Mutations in a nanobody designed against a DUF6894 domain-containing protein

The target was a DUF6894 domain-containing protein from Methylobacteriaceae.

Target sequence: MPRYFFDLKGCHHERDDEGVICADLQSAVREAKKLLPVIALDEVPADGEHHAVTVLVSDEDGHVVYSGVLSFVGNWLIR

Starting nanobody (numbered sequentially along the chain): QVQLQESGGGLVQPGGSLRLSCAASGFTSRSYSYNWVRQAPGEGREWVSSIRGRRGYTYYADSVKGRFTIARDNVKNTLYLLMDSLKSDDTAVYYCARRRLTGPRDDPDIYSWGQGTQVTVSS

Predicted complex (target, then binder):
């Protein structure tokens, strides 16, 4: 079963040096989609009105095969 | 792979306090959580507390809220569990564990475990 790597980008680039065994690319994409909300839950409440987290999914050859972004944009409406 | 090693266990009287430590060989990724898990004699493993995220978001089992505090030192790569108001029910082997936030729950590589440290609470 292939191994995929899940790098996180934002202010810092966190490399995934270990990777995760997944059945296929679709399974790896589901893992990326699960990861982003967890990161956002931790970070958005303590950040400003603009926050974005990017996951890059790479294969064993080092090729980036999928990218996902979750972003938050808040607007103050009080006068 | 991360290597994890617990210390600080021992025998303590009810109402007493202990601080457990966990030395990690690598630390501070947003895609992992760091956890304390305990196992009482004859029982399965019970999650106790977690810390994750760059700012150190903390989570506790209901059975330990208000008595236990998880902390992390990113400079020393050390995870702590400060245990106050200890009860006999807290007697267990306490494990430090790193959980990868990606991967199936039953993936054997999703957790990295330490060897455990014994905590015994008795009069």
């Amino acid at each position: 079963m292939p191994r995929y790597f899940f790098d996180l980008k934002g202010c810092h680039h966190e490399r995934d040096d270990e990777g995760v065994i997944c059945a296929d690319l679709q399974s790896a994409v589901r893992e990326a989609k699960k990861l982003l909300p967890v990161i956002a839950l931790d970070e958005v409440p303590a950040d400003g009105e603009h926050h974005a987290v990017t996951v890059l999914v790479s294969d064993e050859d080092g090729h980036v095969v999928y990218s996902g972004v979750l972003s938050f944009v808040g607007n103050w409406l009080i006068r | 792979q991360v290597q994890l090693q617990e210390s600080g266990g021992g025998l303590v009287q009810p109402g007493g306090s202990l601080r457990l430590s966990c030395a990690a060989s690598g630390f501070t990724s947003r895609s992992y959580s760091y956890n304390w898990v305990r196992q009482a004699p004859g029982e399965g493993r019970e999650w106790v507390s977690s810390i994750r995220g760059r700012r150190g978001y903390t989570y506790y089992a209901d059975s330990v809220k208000g008595r236990f505090t998880i902390a992390r030192d990113n400079v020393k790569n050390t995870l702590y569990l400060l245990m106050d108001s200890l009860k006999s029910d807290d007697t267990a082997v306490y494990y430090c564990a790193r959980r990868r936030l990606t991967g199936p729950r039953d993936d054997p590589d999703i957790y990295s475990w330490g060897q455990g440290t014994q905590v015994t609470v008795s009069s």

All structures and binding outcomes described here were predicted computationally, and none was measured.

1. When R30W+R100T was introduced into the starting design, which served as the first parent, predicted binding was greatly weakened. In the parent, R30 in CDR1 formed salt bridges with target E14 and E43, while R100 in CDR3 paired with target D16 and lay against V20. Neither replacement carried a charge to complement these acids. The variant could not be placed reliably on the target, so its contacts were unknown, and the loss could not be divided between the mutations.

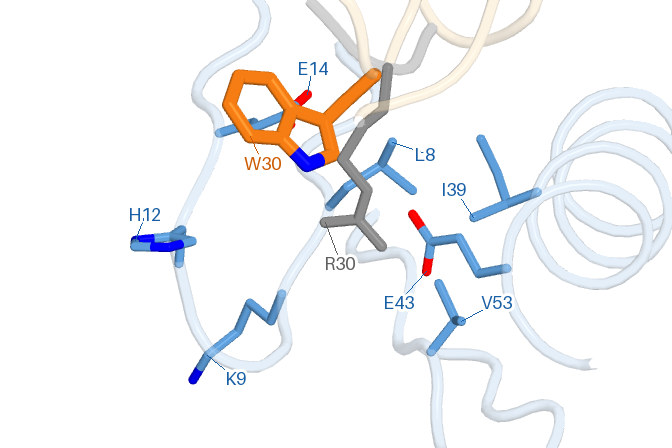
R30W overlaid on the parent's pose near target H12, E14, I39 and E43, with the old side chain gray, the new one orange and target residues blue. Dashes in these pictures mark polar contacts in a single prediction; the text follows the consensus of the predictions, so the two can differ.

2. The S31L variant improved predicted binding relative to the parent. The small CDR1 serine had only grazed target L8 and L35, whereas leucine rested against L8, a strand residue, and D16. The larger nonpolar side chain probably filled space that serine had left open. Neighboring R30 also gained a hydrogen bond to the backbone of target H12, although CDR2 lost some polar contacts. This variant became the parent.

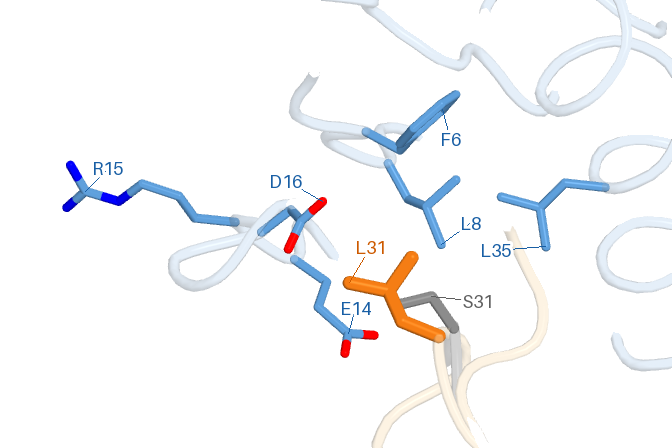
S31L among target L8, D16 and L35.

3. Following R30K+R100F, predicted binding was sharply reduced. K30 kept the main-chain hydrogen bond to target E14 but did not reproduce arginine's salt bridges to E14 and E43. F100 found nonpolar partners in target F6, V20 and L35, at the expense of the salt bridge to D16. The added hydrophobic contact apparently did not make up for the lost charge pairs, though neither mutation was isolated.

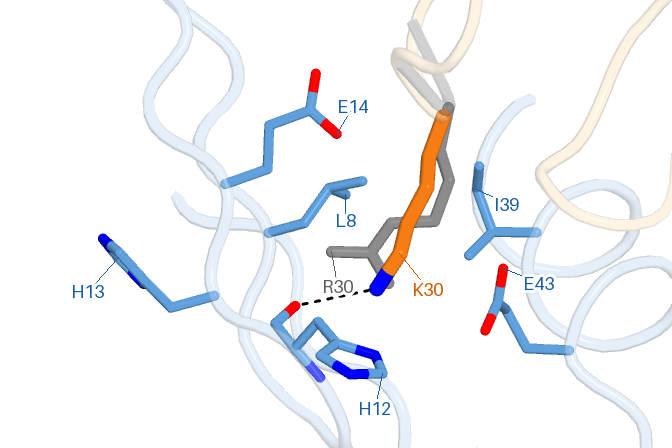
R30K near target L8, H12, E14 and E43.

4. When R30K+Y32K was introduced into the parent, modelled binding was much weaker. Y32 had donated a hydrogen bond to target E18, and R30 had reached target L8, H12, E14, I39 and E43. Neither lysine held a stable contact, the nanobody shifted on the target, and R100 no longer lay against target G19 and V20. Extra positive charge in CDR1 thus seemed insufficient, even beside an acidic surface.

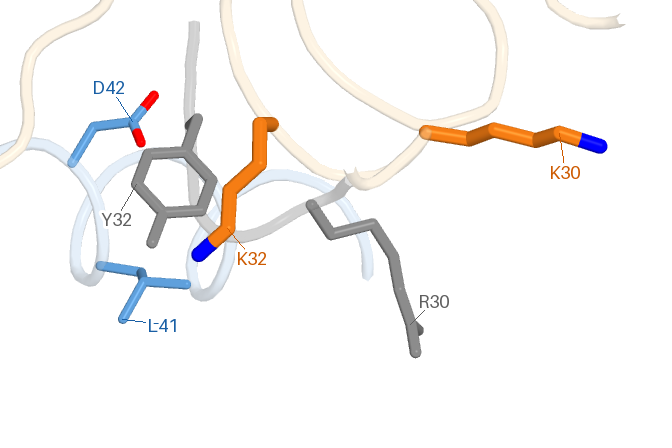
R30K+Y32K with the parent overlaid on the variant's pose, showing target L41 and D42.

5. The R54Q variant did essentially nothing to predicted binding. R54 in CDR2 had leaned on target H12, and the shorter, neutral glutamine only brushed H12 and E43. The arginine's contact therefore appeared to contribute little in this parent. The mutation was not carried forward.

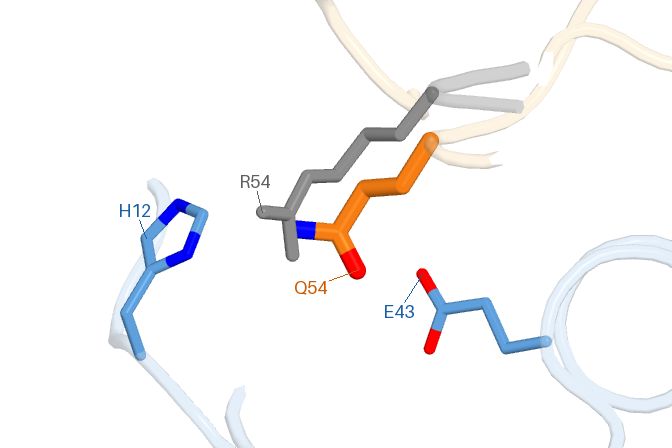
R54Q beside target H12 and E43.

6. Following R52V, computed binding was about the same. R52 in CDR2 had touched V38 and formed a salt bridge with D42, both in a target helix, while valine scarcely reached V38. The main chain of binder R54 and R55 gained hydrogen bonds to target D42, which may have offset the lost charge pair. The parent was retained.

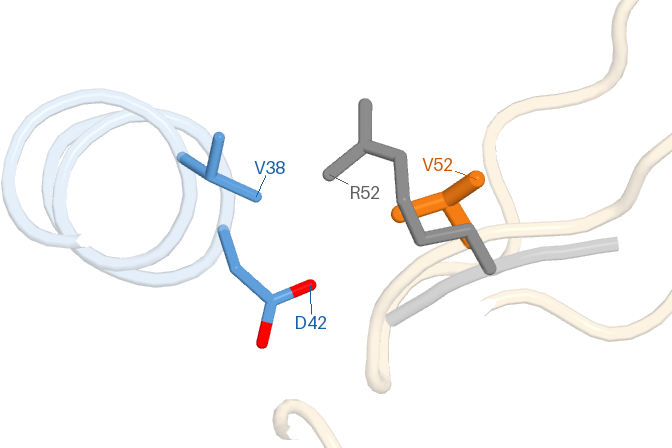
R52V beside target V38 and D42.

7. When L31Y was introduced, predicted binding was left essentially unchanged. Tyrosine kept leucine's contacts with target L8 and D16, extended to F6, E14, R15 and L35, and formed hydrogen bonds with the backbone of F6 and E14. Elsewhere there were both gains and losses, including loss of the contact between binder L101 and target L35. The broader footprint brought no net benefit, and leucine was kept.

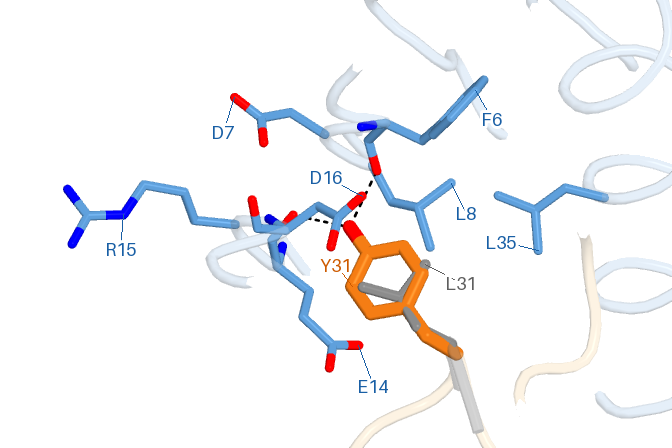
L31Y among target F6, L8, E14, R15, D16 and L35.

8. The G53D variant reduced predicted binding relative to the parent. G53 in CDR2 had made only glancing contact with target D42. Aspartate placed a second carboxylate close to that acid, making charge repulsion the likely cause. Binder R30 also stopped resting against target H12.

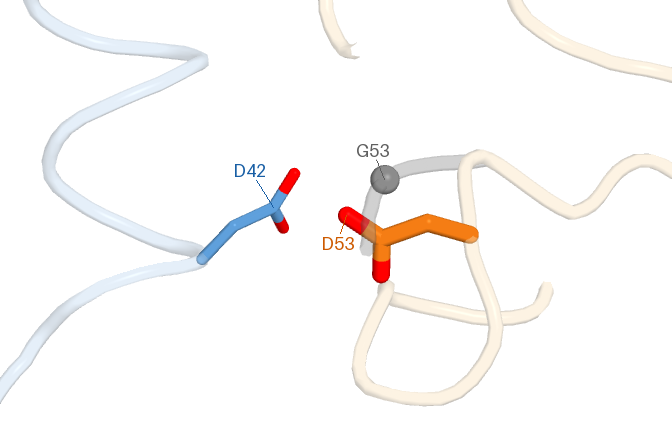
G53D beside target D42.

9. Following R100I+G103W, predicted binding was severely reduced. In the parent's CDR3, R100 had paired with target D16, and the main chain of G103 had formed a hydrogen bond with target E31. Isoleucine could not supply the charge, and tryptophan may have crowded the loop where it approached the target helix. No reliable bound arrangement emerged, so both explanations remained conjectural.

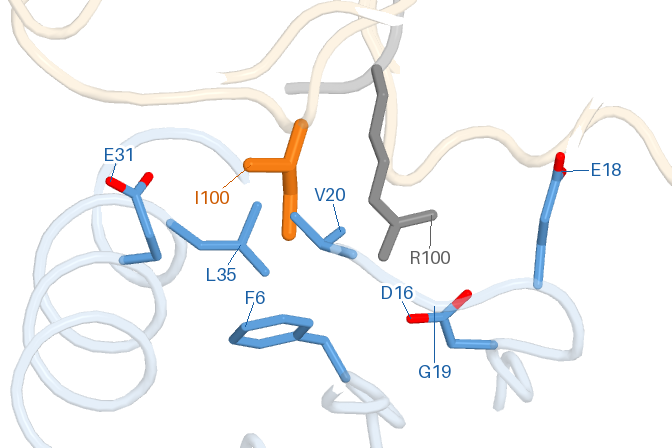
R100I with target D16, G19, V20 and E31.

10. When L31Y+R52G was introduced, modelled binding was greatly weakened. Y31 contacted much the same target residues as in variant 7, while G52 lost touch with target V38 and D42. In CDR3, L101 drew away from target L35, and T102 from F6 and E31. Since L31Y alone had been tolerated, the result implicated R52G, at least alongside tyrosine. Valine had removed the same charge harmlessly, so greater loop flexibility was a more plausible cause than the missing salt bridge.

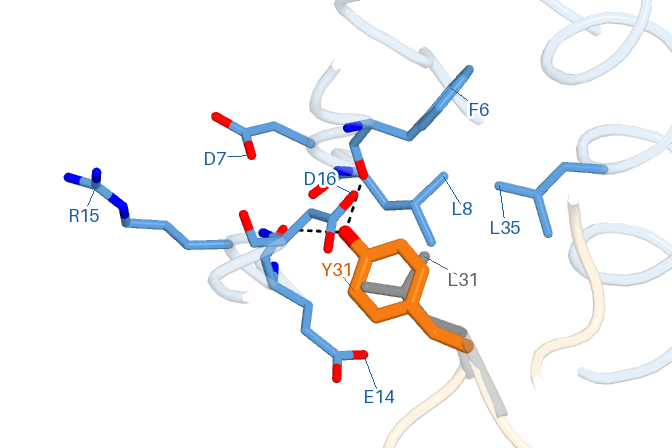
L31Y with target F6, L8, E14, D16 and L35.

11. The R100K variant markedly reduced predicted binding. Although lysine preserved the positive charge, it lost the salt bridge to target D16, bonded instead to the backbone of target G19 and sat close to the like-charged target R3. The contacts of binder Y32 with target E18 and of binder L101 with target L35 also disappeared. The site apparently required the reach and flat, branched guanidinium group of arginine, consistent with the losses in variants 1, 3 and 9.

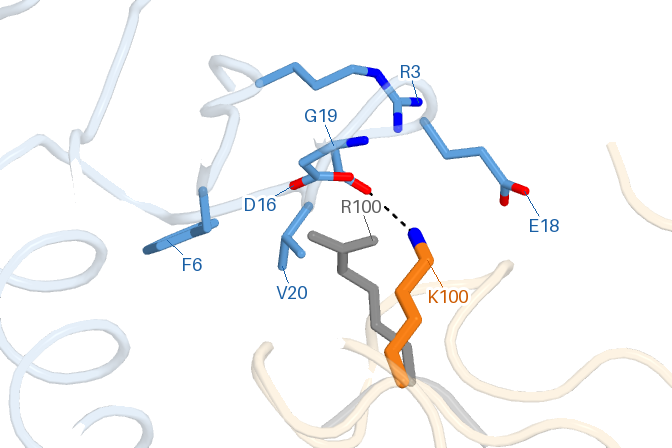
R100K near target R3, D16, G19 and V20.

12. Following T102I, computed binding was reduced. Isoleucine touched the same target residues as threonine, namely F6, E31 and L35, so its own contacts did not explain the result. Adjacent binder L101 lost contact with target L35, however, suggesting that the bulkier side chain had disturbed the seating of CDR3.

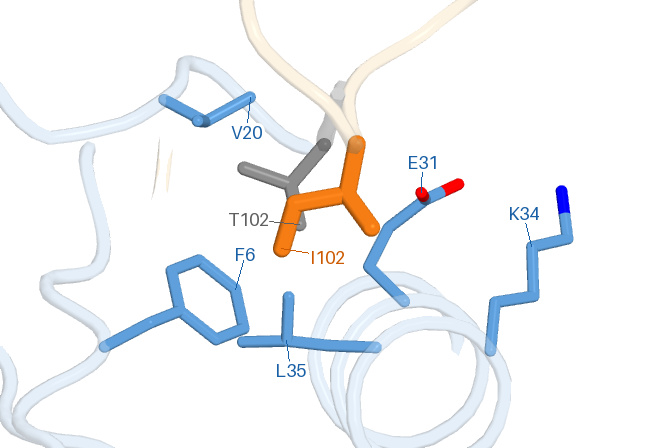
T102I among target F6, E31 and L35.

13. When Y57R+D109E was introduced, predicted binding was improved. In CDR2, R57 kept tyrosine's hydrogen bond to the backbone of target L41 and lay against L41 instead of D42, while nearby R55 gained a salt bridge to target D47. In CDR3, D109 had made no lasting contact, but glutamate, longer by one methylene, formed a salt bridge with target R3. Either mutation or both could have produced the gain. This variant, which also carried S31L, became the parent.

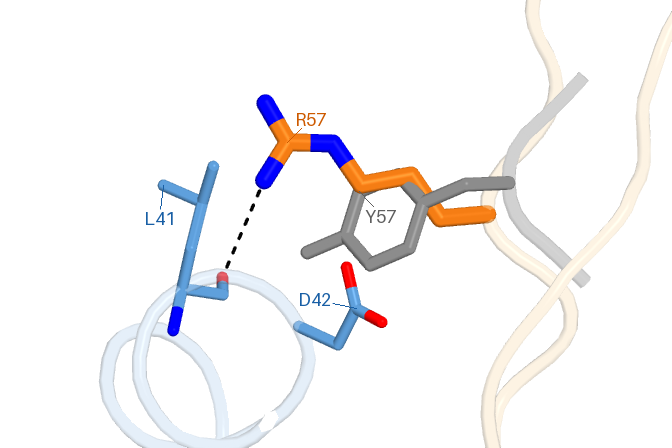
Y57R beside target L41 and D42.

14. The R55W+E109Q variant had essentially no effect on predicted binding. The mutated residues gave up their salt bridges to target D47 and R3, respectively. In exchange, W55 lay against target E43 and A46, Q109 lay against target V20 and I21, and each formed a hydrogen bond to the target backbone. These neutral contacts may have balanced the lost charge pairs. Neither mutation was kept.

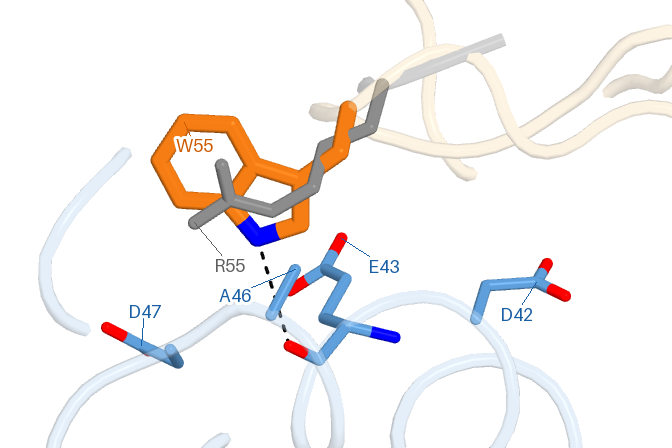
R55W near target E43, A46 and D47.

15. Following R55N, modelled binding was practically unaltered. Asparagine lost arginine's contact with target A46 and its salt bridge to D47, but formed a hydrogen bond with the backbone of target D42. As in variant 14, this charge pair seemed replaceable. The parent was retained.

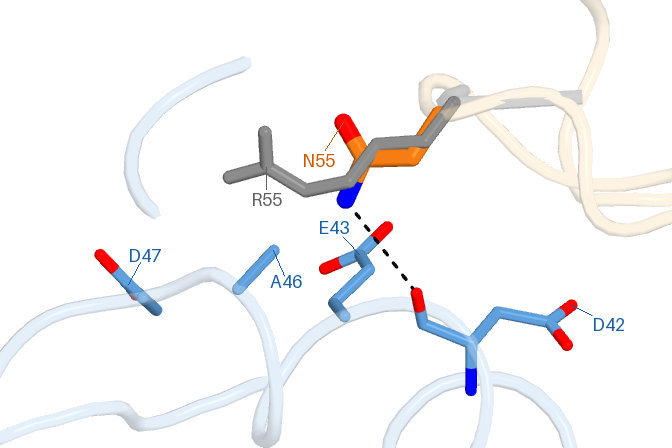
R55N near target D42, A46 and D47.

16. When L31G+R55S was introduced, predicted binding fell steeply. Glycine removed the side chain that had rested on target L8 and D16, and neighboring R30 lost its contact with target L8, its hydrogen bond to H12 and its salt bridge to E14. S55 touched target D42 in place of A46 and D47. Given the tolerance seen at position 55, L31G was the likelier cause, perhaps by loosening CDR1, but it was not tested alone.

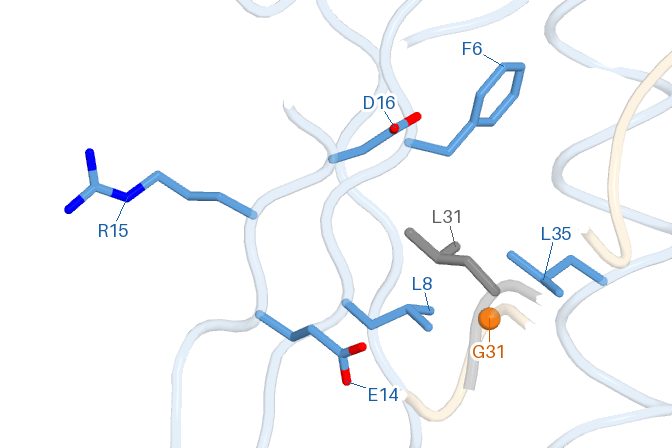
L31G among target L8, E14 and D16.

17. The R52L variant made little difference to predicted binding. Leucine only skimmed target V38 and D42 and could not retain the salt bridge to D42. As with valine in variant 6, the main chain of binder R54 and R55 formed hydrogen bonds to that acid, again suggesting compensation within CDR2. The mutation was not adopted.

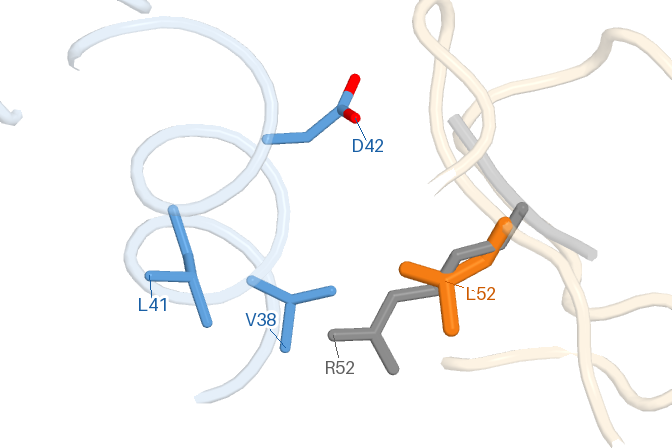
R52L beside target V38, L41 and D42.

The best design overall was variant 13, which carried S31L+Y57R+D109E. Its predicted binding was far better than that of the starting nanobody, and its interface was modelled with confidence.

Final sequence: QVQLQESGGGLVQPGGSLRLSCAASGFTSRLYSYNWVRQAPGEGREWVSSIRGRRGRTYYADSVKGRFTIARDNVKNTLYLLMDSLKSDDTAVYYCARRRLTGPRDDPEIYSWGQGTQVTVSS

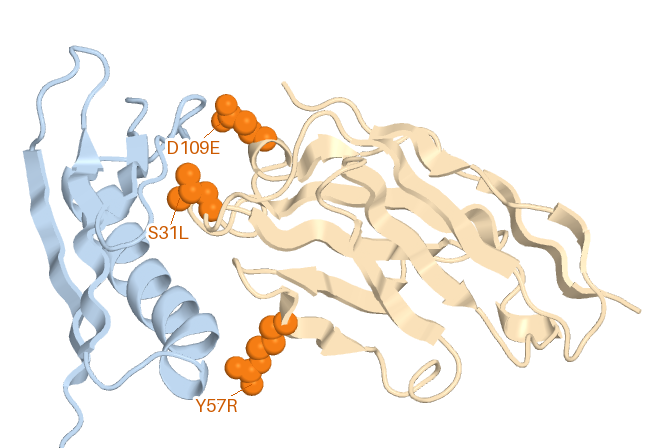
The final complex, with the target pale blue, the nanobody pale orange and the side chains of S31L+Y57R+D109E as orange spheres.

Overall, the predictions favored a binder that met the target's acids with well-placed arginines and covered the nonpolar surface around target F6, L8 and L35. The clearest preference was for arginine at binder position 100, facing target D16, where even lysine was a poor substitute. Binder R30, paired with target E14 and E43, also appeared important, although it was changed only in double mutants. Position 31 favored a sizeable hydrophobic side chain against target L8, with leucine and tyrosine performing alike, and position 102 favored threonine over isoleucine. Binder R57 and E109 were favored as a pair, contacting target L41 and R3.

The predictions were more permissive in CDR2, accepting valine or leucine at 52, glutamine at 54 and asparagine at 55, without benefit. They argued against an acid at position 53 beside target D42, against replacing R100 and, on the evidence of double mutants, against replacing R30 or placing glycine at 31 or 52.